Interviewer: What is the target, and what design does it meet?
Designer: It is a TfoX family protein from Neisseriales, possibly just one domain of it. Relatives are known for regulating DNA uptake in some bacteria.

Interviewer: Here are the two starting sequences.
Target: MSRDNGFKEYILNDVLVHLGNIRARAMFSGYGIYWHDAFVALIAEGELYAKANADLKVKYSALGCHPFSYAKSDGKITEMNYMSVDEASLEDPRMIKARFEEALDVALQAPKKPSRKINKKPKLK
Starting binder, 64 residues: SHILTEAQMKEMRRKMRQLYIKWERELIEMEESGKASPKEIREARADVYNAREMYEEAKDVLSQ

The two are predicted to dock like this:
């Protein structure tokens, strides 16, 4: 079970309480967050990260946010497409809604690869 | 600023693969049973799709 459980409850019950159709699932060592059934954010290591494309990464880096990333053995930092959510946004319902709307747009416009690679199952419709 | 280790990213890849396979199997059983509600099916499909995408993303960054 994730060590982020207390933070997840804060995010769901205080920060996101005014957004309908929010759902969280335990994933990896943290949580994935769905809004309108799209994966828009994750909780890892006590932080909330919202899905971000390249333009949003530039925008939020300029505001002091950081990407969800890992260090390779050679020291190179590789980023995933999620940016931390700033304290002001966590405390302002209008700001967090706007932030999640941006993440939702990214999730809905992301390149899709249908599950055809190793799918031995009937088609999912 | 949190930066994961390579070991943590490999663990994420492994966990997401396990979840993707598990949830895909559960979705198939759910669809075949005919007993799940439309909402349950929609949520299960989202779970499978996103577990697979997260697994593929973890694979991608580890291969770079």
């Amino acid at each position: 079970m994730s060590r982020d459980n207390g933070f997840k409850e804060y995010i769901l019950n205080d920060v996101l309480v005014h957004l309908g159709n929010i759902r969280a699932r335990a994933m990896f060592s943290g949580y994935g967050i769905y809004w309108h059934d799209a994966f828009v954010a994750l909780i890892a290591e006590g932080e909330l990260y919202a899905k971000a494309n390249a333009d949003l990464k530039v925008k939020y880096s300029a505001l002091g946010c950081h990407p969800f990333s890992y260090a390779k053995s050679d020291g190179k930092i590789t980023e995933m497409n999620y940016m931390s959510v700033d304290e002001a946004s966590l405390e302002d319902p209008r700001m967090i809604k706007a932030r999640f709307e941006e993440a939702l747009d990214v999730a809905l416009q992301a390149p899709k690869k249908p599950s055809r690679k190793i799918n031995k199952k009937p088609k999912l419709k | 600023s949190h930066i994961l280790t390579e070991a943590q990213m490999k663990e994420m890849r492994r966990k997401m693969r396990q979840l993707y396979i598990k949830w895909e199997r559960e979705l198939i059983e759910m669809e075949e049973s005919g007993k799940a509600s439309p909402k349950e099916i929609r949520e299960a499909r989202a779970d499978v799709y996103n577990a697979r995408e997260m697994y593929e993303e973890a694979k991608d960054v580890l291969s770079q």
Where does the binder sit?

Designer: Its leading loop and two helices cover a mostly stranded face of the target. That face has a greasy, aromatic side (target F28, F39, F68, Y70, M80, Y82) and charged spots (target R23, R25, D37, K51). Everything here, structures and outcomes alike, is computed rather than measured: the binding effects are plausible, but they remain predictions. The template is the best design so far, and each mutant is compared with it.

Interviewer: The first mutant carries E56L and L62F, both in helix 2. What do the old residues touch?

Designer: Binder E56 has no steady target contact, while L62 packs against target Y70. The mutant is predicted to bind much more weakly than the template, which stays. F62 still packs against Y70, and L56 still finds no partner. The contacts do not explain so large a drop.

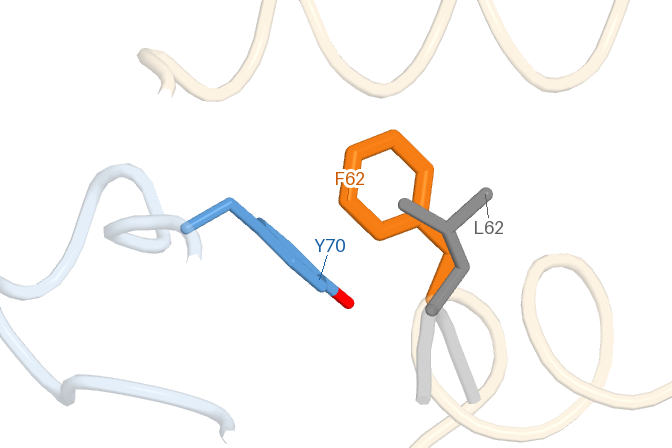
L62F beside target Y70, with the old side chain in gray, the new one in orange and the target in blue. These views use one predicted model apiece and draw its polar contacts as dashes; only those that persist from model to model count as bonds in the text.

Interviewer: Next come K15S and E24D, both in helix 1.

Designer: Binder K15 packs against target F28; E24 touches nothing steadily. Predicted binding is stronger, so both mutations enter the template. Yet S15 only grazes F28, and D24 only grazes target P122. The contacts don't account for the gain; perhaps losing a positive charge helps against a lysine-rich target.

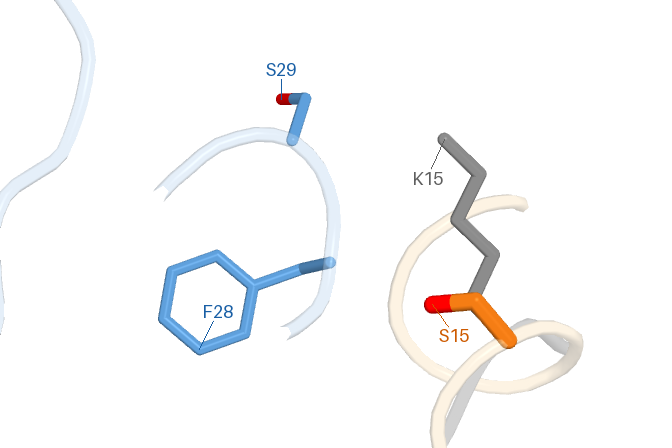
K15S near target F28 and S29.

Interviewer: What about L4A in the leading loop, with E56F in helix 2?

Designer: Binder L4 packs on target F68 and Y70, and its backbone hydrogen-bonds with the backbone of S69 and A71. E56 merely skims target I118. By the model, this mutant is less likely to bind, and the template stands. A4 keeps the backbone bonds but loses the packing, while F56 packs on target R116 and I118. Alanine's small side chain probably leaves the greasy patch underfilled, though E56F may contribute.

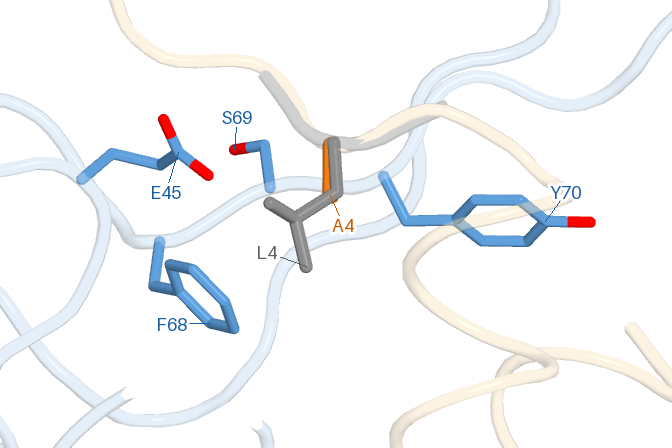
L4A near target E45, F68, S69 and Y70.

Interviewer: Then A46Y and D47G, neighbors in helix 2.

Designer: Binder A46 packs against target Y34. D47 forms salt bridges with target R23 and R25 and hydrogen-bonds to Y34. The pair is computed to be strongly unfavorable, and the template is kept. The model cannot place this mutant reliably, so no new contacts can be read. One likely factor is that glycine has no acid to pair with the two arginines.

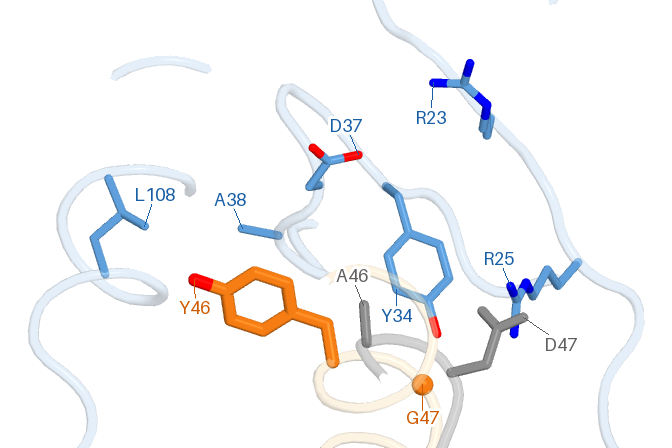
A46Y and D47G near target R23, R25, Y34, D37, A38 and L108.

Interviewer: The next mutant has R25L in helix 1 and V61I in helix 2.

Designer: The binder's own R25 has no steady contact. V61 packs on target Y70 and T78, and its backbone hydrogen-bonds to Y70. Predicted binding is far weaker, so neither mutation is kept. I61 adds packing on target M80, but its backbone bond to Y70 disappears, as does binder E6's bond to the backbone of S73. Those polar losses may outweigh the extra greasy contact, though R25L clouds the picture.

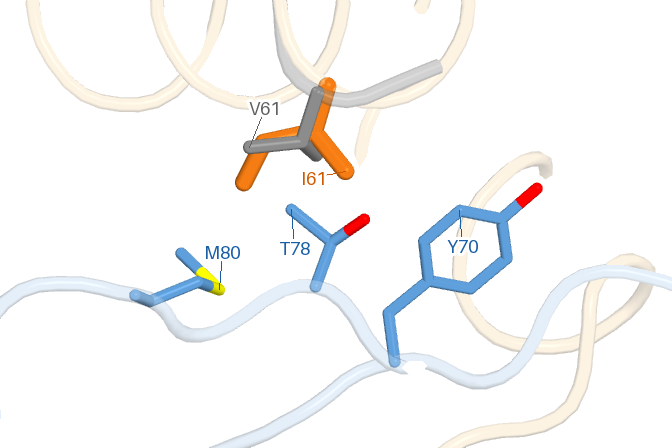
V61I near target Y70, T78 and M80.

Interviewer: And E32H in helix 1 with E57R in helix 2?

Designer: Binder E32 forms a salt bridge with target K125, and E57 packs on target M80. The mutant is predicted to bind more weakly, and the template is unchanged. H32 has no steady partner, and R57 only grazes M80 and N81. Losing the acid that pairs with K125 is a plausible cause, but the two mutations can't be separated.

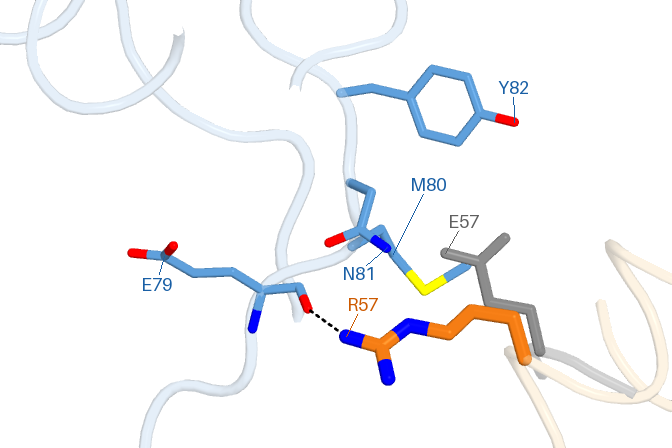
E57R near target E79, M80, N81 and Y82.

Interviewer: Now M9A and L27Y, both in helix 1.

Designer: Binder M9 packs on target Y70 and M80; L27 has no steady contact. This one is much less likely to bind, by the model, and is dropped. A9 keeps Y70 but loses M80, although binder M12 picks M80 up. Y27 just grazes target R116. The smaller side chain at 9 probably gives up useful greasy surface.

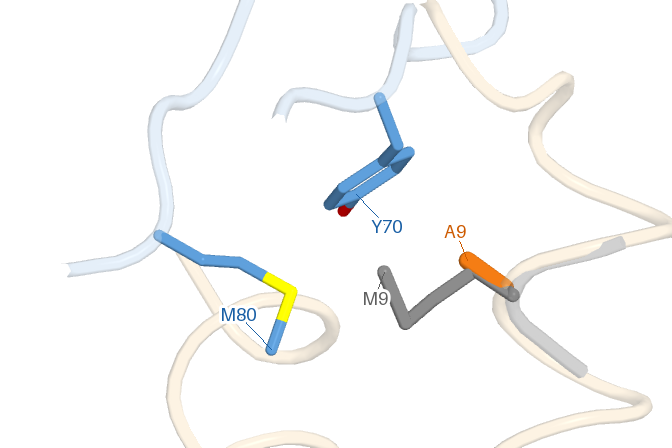
M9A near target Y70 and M80.

Interviewer: S15P in helix 1 is paired with R52Q in helix 2. What is at stake?

Designer: Not much contact: binder S15 grazes target F28, and R52 packs on target I118. Even so, the combination is computed to be very unfavorable, and the template holds. Its placement is too uncertain to read contacts. Proline fits poorly inside a helix, which may be the main trouble.

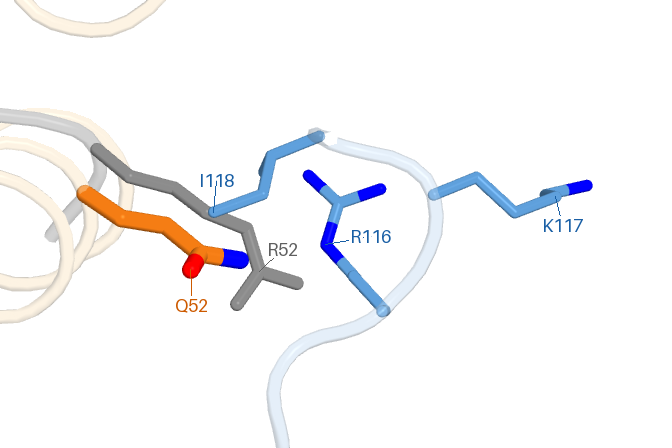
R52Q near target R116, K117 and I118.

Interviewer: Back to the loop with L4P, alongside N50F in helix 2.

Designer: Binder L4 has the packing and backbone bonds described earlier, and N50 packs on target Y34 and F39. Predicted binding is much weaker, and the template remains. Again the model gives no dependable placement. Proline lacks the backbone hydrogen other residues have, so it may disturb the pairing with S69 and A71; what N50F does alone is unknown.

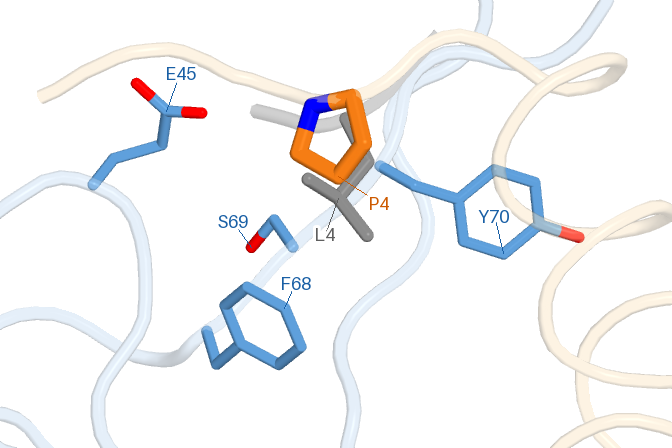
L4P near target E45, F68, S69 and Y70.

Interviewer: What if position 4 becomes aromatic, L4Y, together with D47L?

Designer: That replaces both L4's greasy contacts and D47's salt bridges to target R23 and R25. The mutant is predicted to bind far more weakly than the template, and is set aside. Its pose is unreliable too. Leucine at 47 carries no charge for the arginines, a likely part of the loss.

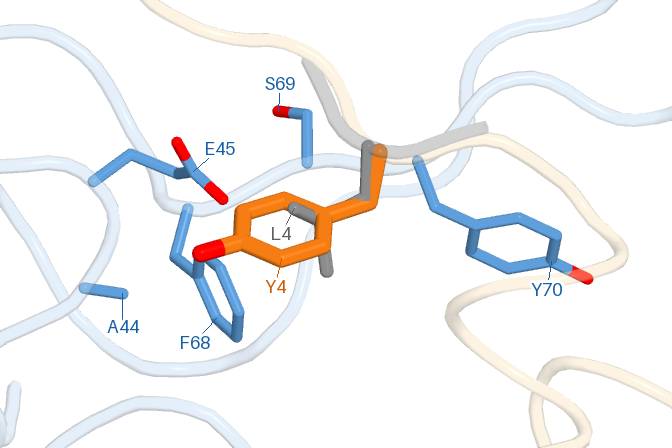
L4Y near target A44, E45, F68, S69 and Y70.

Interviewer: L4Y also appears with M9F. How does that pair do?

Designer: The old residues, binder L4 and M9, both pack on target Y70, with L4 also on F68 and M9 also on M80. By the model the mutant is less likely to bind, so the template stays. Y4 keeps the backbone bonds, packs on target E45, F68, S69 and Y70, and gains hydrogen bonds to Y49 and the backbone of A44. F9 packs on F68, S69, Y70 and M80. More contact comes with a worse prediction, and the contacts do not say why.

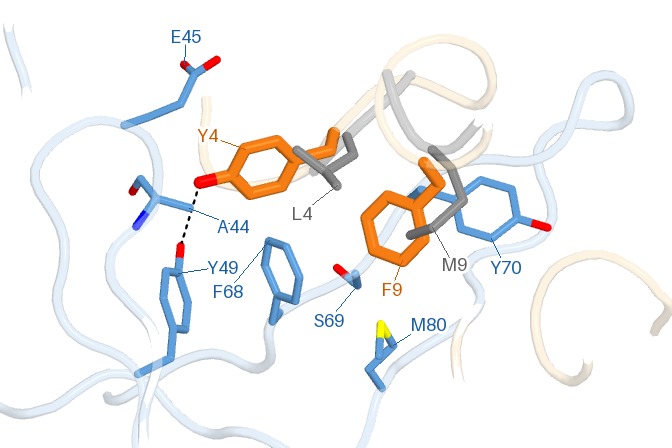
L4Y and M9F near target A44, E45, Y49, F68, S69, Y70 and M80.

Interviewer: Two helix 2 mutations follow, R42Q and V61K.

Designer: Binder R42 forms a salt bridge with target D37, while V61 packs on Y70 and T78 and holds its backbone bond to Y70. The mutant is computed to be unfavorable, and the template is retained. Q42 still hydrogen-bonds to D37. K61 keeps the backbone bond, packs on T78 and M80, and bonds to the backbone of E79, but leaves Y70's packing. Uncharged glutamine cannot replace the salt bridge, which may explain some of the loss.

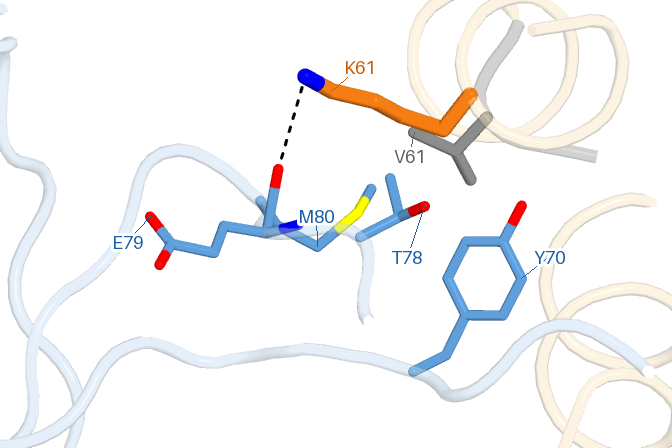
V61K near target Y70, T78, E79 and M80.

Interviewer: Next, L4N with Y20F in helix 1.

Designer: Binder L4 packs on target F68 and Y70, and Y20 on target I118. This mutant is predicted to bind more weakly, leaving the template as it was. N4 keeps all of L4's contacts and adds a bond to the backbone of S69, while F20 loses its steady contact. Polar asparagine probably suits the greasy neighbors less well, but Y20F may share the blame.

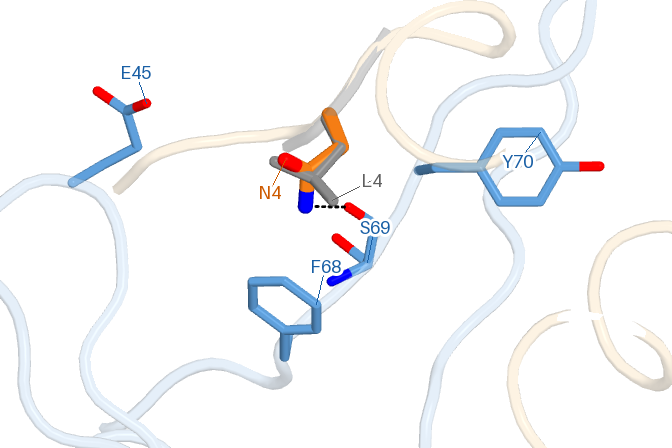
L4N near target E45, F68, S69 and Y70.

Interviewer: M12F in helix 1 comes with N50M in helix 2. What do they replace?

Designer: Binder M12 packs on target F28 and F68, and N50 on target Y34 and F39. The mutant is more likely to bind, by the model, and becomes the template. F12 packs on F28; M50 holds Y34 and F39 and adds M27. Binder D24 and E31 also gain salt bridges with target R116. Greasy methionine plausibly suits that pocket better than polar asparagine, but M12F shares the credit.

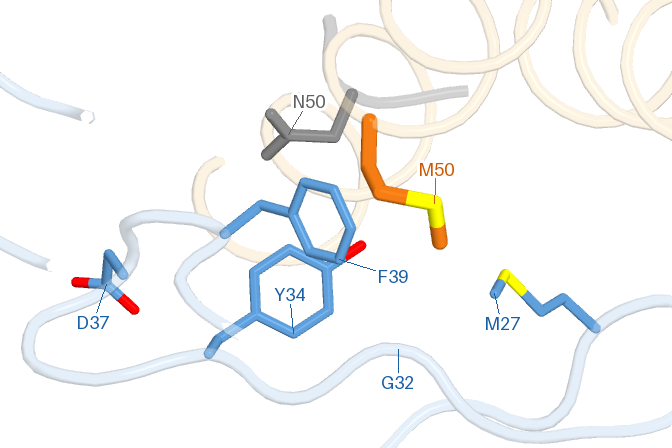
N50M near target M27, G32, Y34, D37 and F39.

Interviewer: On that template, Y55L and V61L, both in helix 2?

Designer: Binder Y55 has no steady contact. V61 now packs on target Y70, T78 and M80, with its backbone bond to Y70. Predicted binding is weaker, and the mutations are not carried forward. L61 keeps the packing but loses the backbone bond, and binder A46 loses its backbone bond to Y34. Those lost hydrogen bonds may be the cost.

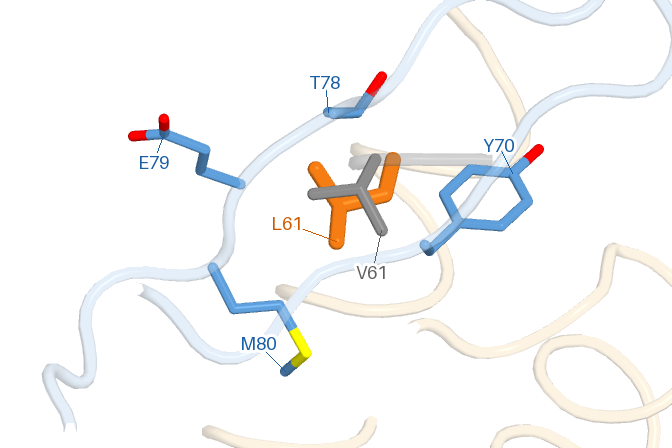
V61L near target Y70, T78, E79 and M80.

Interviewer: Then E11V in helix 1 and D47W in helix 2.

Designer: Binder E11 packs on target F28; D47 pairs with target R23 and R25. The result is computed to be strongly unfavorable, and the template survives. V11 still packs on F28, and W47 spreads over A24, R25, G32, I33, Y34 and F39. Backbone bonds from binder E43 and A46 are lost. Wide aromatic contact apparently doesn't make up for the missing negative charge.

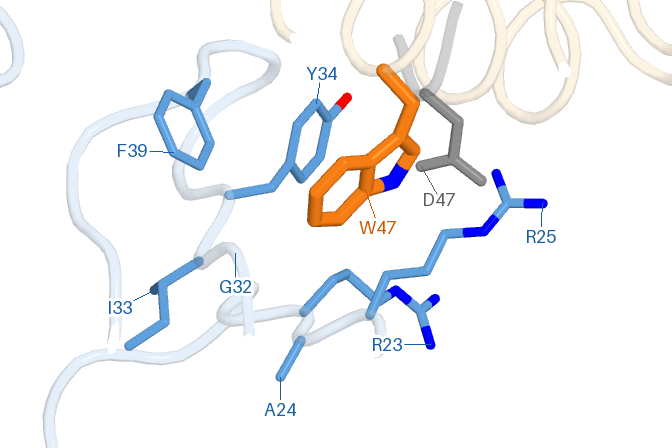
D47W near target R23, A24, R25, G32, I33, Y34 and F39.

Interviewer: How about M54L and V61A, again in helix 2?

Designer: Binder M54 packs on target F39 and Y82, and V61 on Y70, T78 and M80. The mutant is predicted to bind more tightly and is the new template. L54 keeps its partners and adds M27. A61 gives up the packing but keeps the backbone bond to Y70, and binder D47 gains a backbone bond to Y34. Leucine is a good greasy match for its neighbors, though the two mutations can't be credited separately.

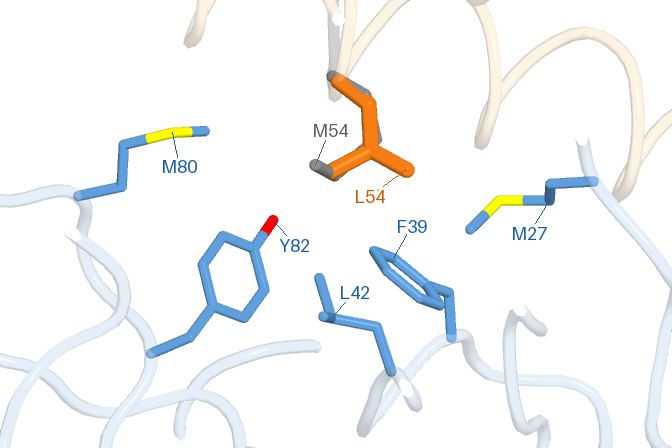
M54L near target M27, F39, L42, M80 and Y82.

Interviewer: And E53Q with L54I?

Designer: Binder E53 forms a salt bridge with target K51, and L54 packs on M27, F39 and Y82. Predicted binding is essentially unchanged, so the template stays. Q53 still hydrogen-bonds to K51, but I54 keeps only F39. The contacts look poorer, and they don't explain why the prediction holds steady.

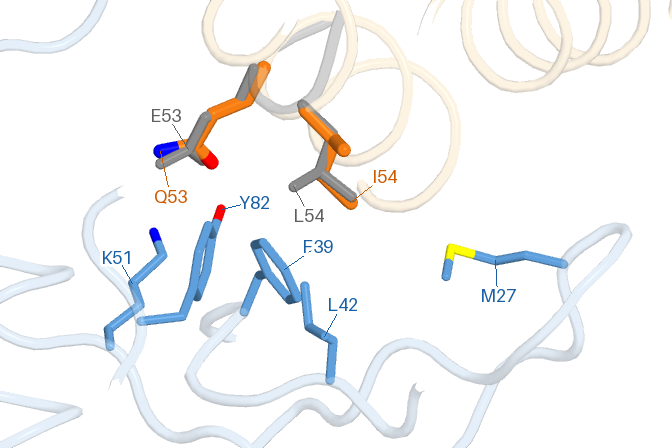
L54I and E53Q near target M27, F39, L42, K51 and Y82.

Interviewer: Which design finishes best?

Designer: The template with K15S, E24D, M12F, N50M, M54L and V61A. Its predicted binding is far stronger than the starting design's.
Final binder: SHILTEAQMKEFRRSMRQLYIKWDRELIEMEESGKASPKEIREARADVYMARELYEEAKDALSQ

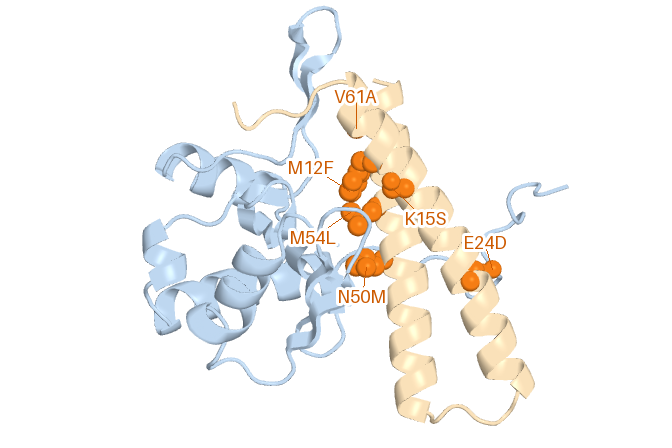
The whole final complex, with the target in pale blue, the binder in pale orange and the side chains that differ from the start as orange spheres.

Interviewer: So what does this target want from a binder?

Designer: The predictions favor an acid at binder 47, facing target R23 and R25. Glycine, leucine and tryptophan there all come with large predicted losses, each alongside another mutation. At position 4 they favor leucine over alanine, proline, tyrosine and asparagine, set against F68 and Y70 with its backbone paired to S69 and A71.

Interviewer: And the rest of the greasy surface?

Designer: Methionine at 9 is favored over alanine or phenylalanine, near Y70 and M80. Methionine at 50 and leucine at 54 suit the pocket around M27, Y34 and F39, though isoleucine at 54 scores about the same when paired with E53Q. At 61, small alanine does well, while isoleucine, leucine and lysine do not. Keeping the backbone bond to Y70 may matter there, but it is not enough, since lysine keeps it too.

Interviewer: What should a designer avoid?

Designer: Proline at 4 or 15, a neutral residue at 47, and trust in contact alone: several mutants gain contacts yet are predicted to bind more weakly. Keeping R42 opposite D37 looks sensible, but less certain. Nearly every lesson comes from paired mutations, so each is best treated as a lead to test one change at a time.